Engineer: The target is human lysosomal thioesterase PPT2: SYKPVIVVHGLFDSSYSFRHLLEYINETHPGTVVTVLDLFDGRESLRPLWEQVQGFREAVVPIMAKAPQGVHLICYSQGGLVCRALLSVMDDHNVDSFISLSSPQMGQYGDTDYLKWLFPTSMRSNLYRICYSPWGQEFSICNYWHDPHHDDLYLNASSFLALINGERDHPNATVWRKNFLRVGHLVLIGGPDDGVITPWQSSFFGFYDANETVLEMEEQLVYLRDSFGLKTLLARGAIVRCPMAGISHTAWHSNRTLYETCIEPWLS

The starting antibody Fv, numbered sequentially along each chain, is: VH: QVQLVQSGAEVKKPGSSVKVSCKASGGTFSDYAISWVRQAPGQGLEYLGYIIPIFGIAKYNEKFKGRVTITADKSTSTAYMELSSLRSEDTAVYYCARGPGFSDYWSGYFDYWGQGTMVTVSS VL: DVVMTQSPLSLPVTLGQPASISCRSSQSLVYRDGNTYLYWFQQRPGQSPRRLIYKVSNRDSGVPDRFSGSGSGTDFTLKISRVEAEDVGVYYCMQGTHRPYTFGQGTKLEIK

Analyst: All structures and effects on binding here are computed predictions, not measurements.

Engineer: The first candidate is VH F102->Y + VL T97->V + VL R99->S. VH F102 nestles among target F119, I130, W135 and F139, VL T97 grazes target P134, and VL R99 salt-bridges target E138. Would binding get stronger?

Analyst: No, it is predicted to weaken greatly. VL V97 meets target P134, but VL S99 loses the salt bridge and VH Y102 loses target F139. Either loss could contribute.

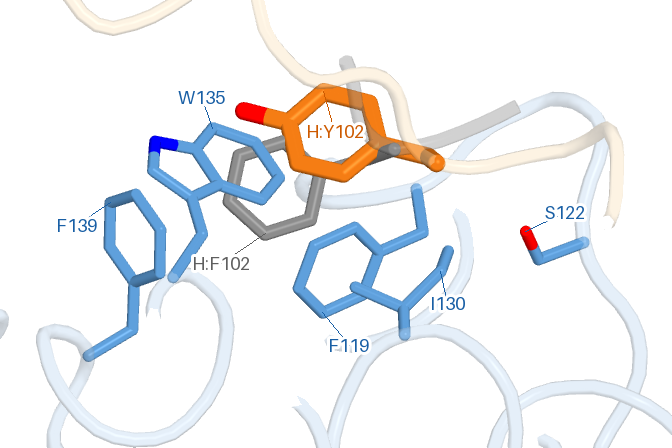
VH F102->Y, old side chain gray and new orange, with target F119, I130, W135 and F139 in blue. Throughout, dashed lines are the polar contacts of just the one model drawn; only those that persist from model to model count as bonds in the text.

Engineer: VH I54 brushes target W117, VH S103 hydrogen-bonds to target T121, and VH S107 has no stable contact. Does VH I54->M + S103->P + S107->E reduce binding?

Analyst: Yes, predicted binding drops. VH M54 reaches target L118, but the hydrogen bond to target T121 disappears, as does one between VH F102's backbone and target S122. Proline may distort CDR-H3, though its effect isn't isolated.

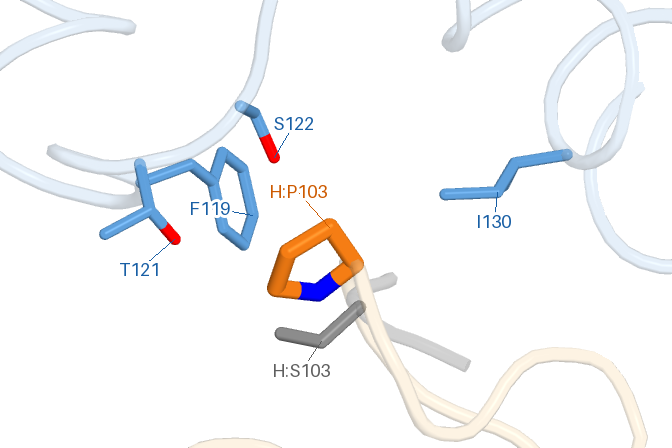
VH S103->P with target F119, T121, S122 and I130.

Engineer: Next is VH Y50->W + VH I54->M + VH I57->Y + VH S107->E + VL G96->A. VH Y50 contacts target W135 and hydrogen-bonds to E138, VH I57 rests against target L46, and VL G96 skims target P134. Does complementarity improve?

Analyst: Yes, modelled binding improves, and this becomes the baseline. VH W50 spans target W135 and F139, while VH Y57 lies against target L46, R47 and F139 and hydrogen-bonds to E138's backbone. VH M54 meets target W117. Larger aromatics plausibly cover this hydrophobic patch better, but no single substitution can take the credit.

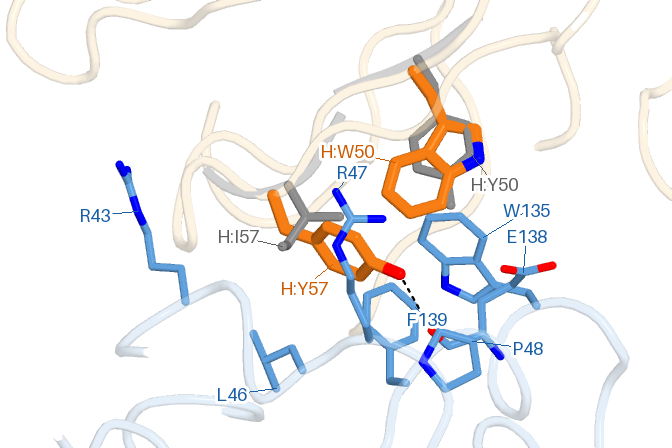
VH I57->Y + Y50->W with target L46, R47, W135, E138 and F139.

Engineer: VH D31 only just reaches target P120, and VL G34 has no lasting partner. Would VH D31->Y + VL G34->A strengthen binding?

Analyst: Yes, it is predicted to, and both join the baseline. VH Y31 settles against target P120, while VL A34 remains unengaged. An aromatic face probably suits proline's nonpolar ring better than a carboxylate does.

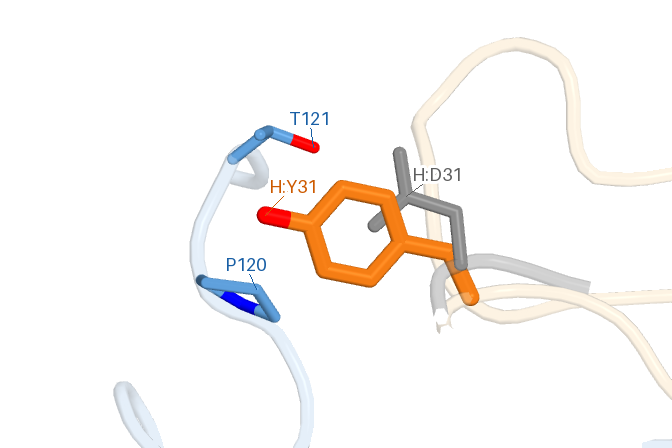
VH D31->Y with target P120 and T121.

Engineer: VH K59 salt-bridges target E51 and E138, VH S103 now grazes target T121, S122 and I130, and VL R59 lacks a steady contact. Does VH K59->R + VH S103->T + VL R59->L reduce binding?

Analyst: No, computed binding holds, and the baseline stays. VH R59 keeps both bridges and adds target P48, but approaches the positive target R47. Those effects may offset each other.

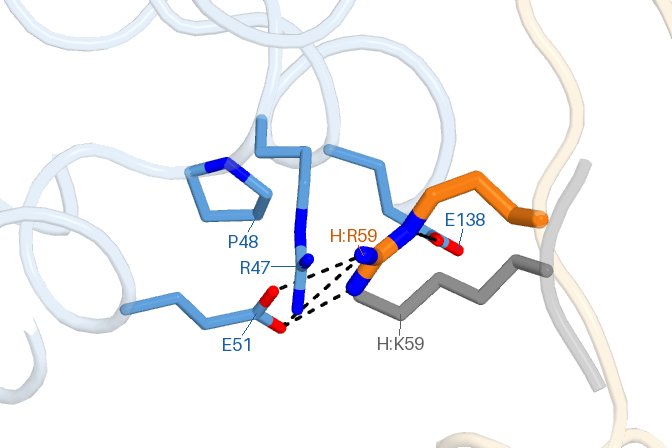
VH K59->R with target R47, P48, E51 and E138.

Engineer: VH S103 is marginal, and VL N35 makes no consistent contact. Does VH S103->T + VL N35->Y improve the fit?

Analyst: No, predicted binding is unchanged. The threonine stays peripheral and the tyrosine finds no partner, so the extra bulk probably buries little.

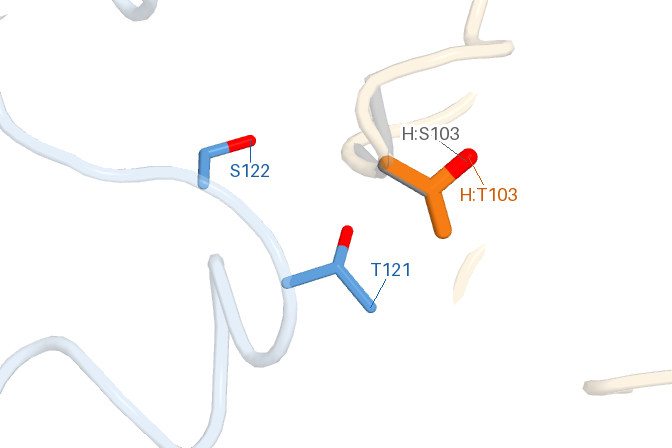
VH S103->T with target T121 and S122.

Engineer: Would VH S103->T alone, at that light contact with target T121, S122 and I130, strengthen binding?

Analyst: No, it is expected to stay about the same. Threonine skims the same residues, suggesting its extra methyl has little to grip.

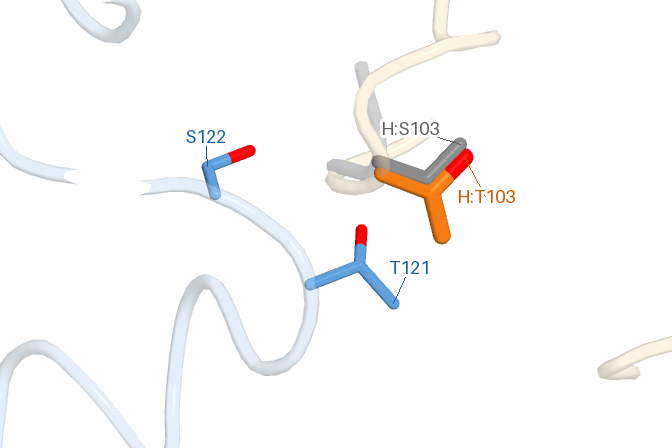
VH S103->T beside target T121 and S122.

Engineer: In the baseline, VH Y57 leans on target R47 and F139. Does VH Y57->I + VH S103->T + VL R59->L reduce binding?

Analyst: Yes, modelled binding falls. VH I57 keeps target F139 and trades R47 for L46, while VH A33 and G101 lose their contacts with target W135. The smaller side chain may contribute, but three positions change together.

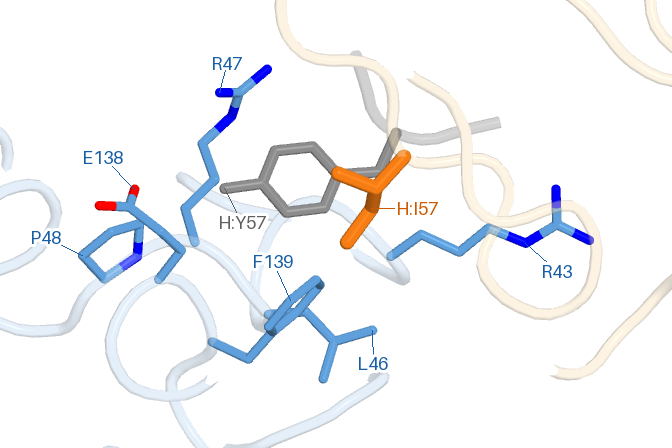
VH Y57->I with target L46, R47 and F139.

Engineer: Consider VH Y57->I + VH S103->T + VL A34->G, replacing that same tyrosine and a VL alanine with no regular contact. Does complementarity improve?

Analyst: No, predicted binding is about level, so the baseline stands. VH I57 contacts target L46 in place of R47 and F139. Losing the tyrosine is therefore not always costly, and the contacts don't clearly explain why the previous candidate fares worse.

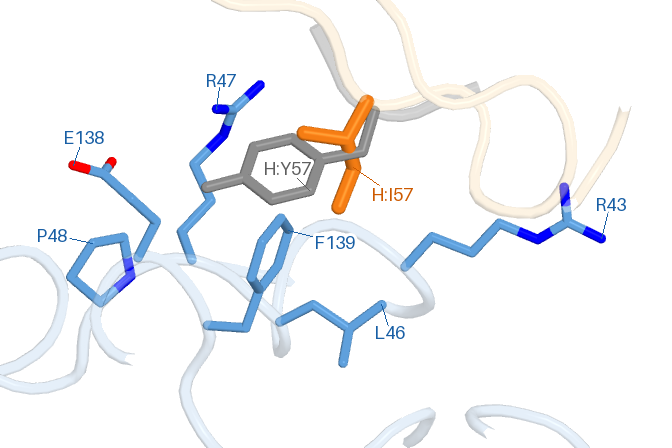
VH Y57->I beside target L46, R47 and F139.

Engineer: VH K59 pairs with target E51 and E138, while VH Y105 and VL R59 have no firm contact. Would VH K59->R + VH Y105->D + VL R59->L strengthen binding?

Analyst: Yes, slightly, in the prediction, making this the baseline. VH R59 again keeps the bridges and adds target P48, while VH D105 and VL L59 remain unengaged. Both position 59 substitutions appear in an earlier neutral candidate, which hints at a role for VH D105, though no direct contact explains it.

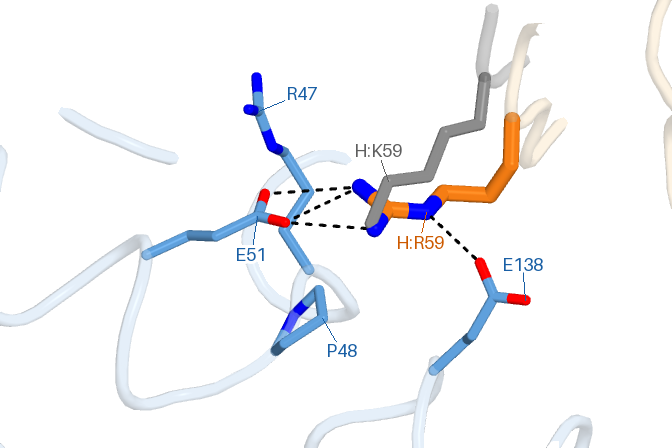
VH K59->R beside target R47, P48, E51 and E138.

Engineer: VH Y57 now touches target L46, R47 and F139 and hydrogen-bonds to the backbones of L46 and E138. Does VH Y57->I + S103->T reduce binding?

Analyst: No, computed binding holds. VH I57 loses those bonds and shifts to target R43 and E44. New hydrogen bonds from CDR-H3 to target T121, S122 and W135 may compensate.

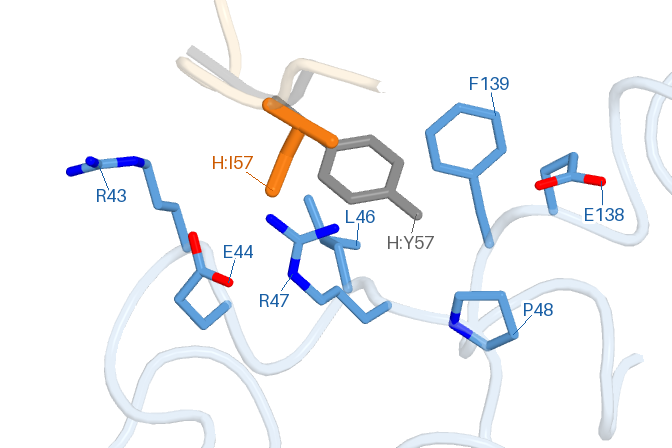
VH Y57->I with target R43, E44, L46 and E138.

Engineer: The baseline keeps VH Y57 and its backbone bonds, and VH G108 has no persistent contact. Does VH Y57->I + S103->T + G108->Y improve the fit?

Analyst: No, modelled binding is unchanged. VH I57 meets target R43 and L46, and VH T103 meets target T121, but VH Y108 finds no partner. The interface seems to exchange contacts without net gain.

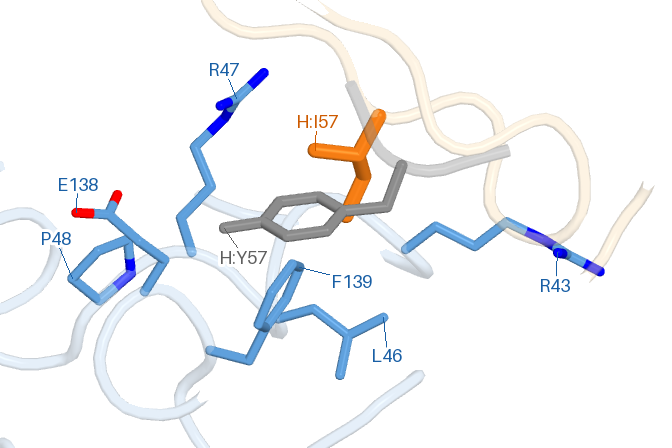
VH Y57->I with target R43, L46 and R47.

Engineer: From the same baseline, with VH Y57 engaged and VH S103 just brushing target I130, would VH Y57->I + VH S103->T + VL N35->Y strengthen binding?

Analyst: No, it is predicted to stay about the same. VH I57 retains target L46 and R47, and VL Y35 again goes unused. A new hydrogen bond from VH A58's backbone to target R47 may help offset the lost tyrosine bonds.

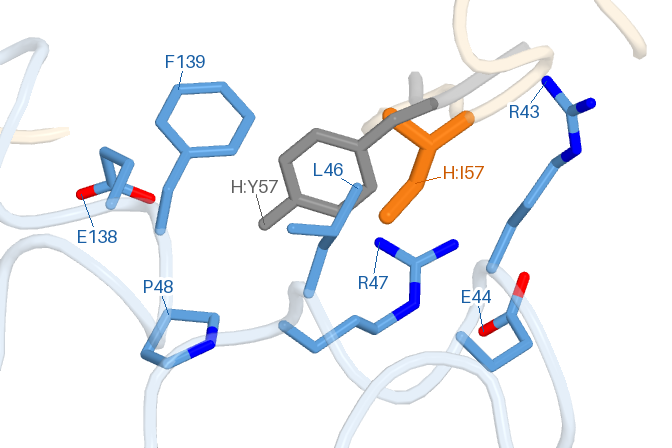
VH Y57->I with target L46, R47, E138 and F139.

Engineer: Does VH Y57->M alone, removing the ring that lies against target L46, R47 and F139, reduce binding?

Analyst: No, predicted binding holds. Methionine keeps target L46 and F139 without the hydrogen bonds, suggesting that nonpolar contact suffices in this setting.

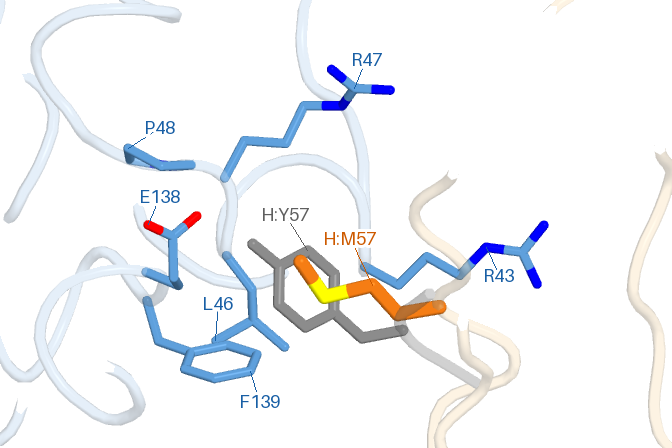
VH Y57->M with target L46, R47, E138 and F139.

Engineer: Which design is best overall?

Analyst: The tenth candidate, predicted to bind far better than the start. It carries VH D31->Y + Y50->W + I54->M + I57->Y + K59->R + Y105->D + S107->E and VL G34->A + R59->L + G96->A.

Its sequence is: VH: QVQLVQSGAEVKKPGSSVKVSCKASGGTFSYYAISWVRQAPGQGLEYLGWIIPMFGYARYNEKFKGRVTITADKSTSTAYMELSSLRSEDTAVYYCARGPGFSDDWEGYFDYWGQGTMVTVSS VL: DVVMTQSPLSLPVTLGQPASISCRSSQSLVYRDANTYLYWFQQRPGQSPRRLIYKVSNLDSGVPDRFSGSGSGTDFTLKISRVEAEDVGVYYCMQATHRPYTFGQGTKLEIK

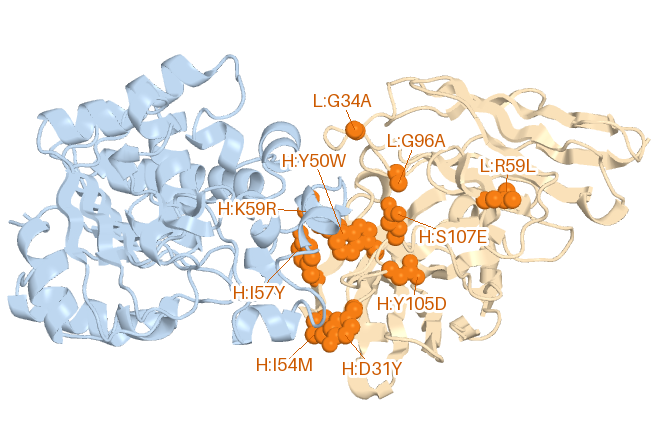
The whole final complex, target pale blue and binder pale orange, with side chains that differ from the start as orange spheres.

Engineer: What does this target want from a binder?

Analyst: The predictions favor aromatic and other nonpolar side chains around target W135 and F139, supplied by VH W50, I52, F55 and F102. Around that core, VH Y31 covers target P120, VH M54 meets target W117, VH W106 lies along target R129 and I130, and VL Y31 and Y37 contact target P134. Positive side chains suit the acidic patch, with VH R59 and VL R99 pairing with target E138, and the former also with E51.

VH position 57 accepts tyrosine, methionine and usually isoleucine. Threonine at VH 103 and tyrosine at VH 108 or VL 35 bring no evident gain. The predictions argue against proline at VH 103, and against adding a hydroxyl to VH F102 while removing the charge of VL R99, though both warnings rest on combined substitutions.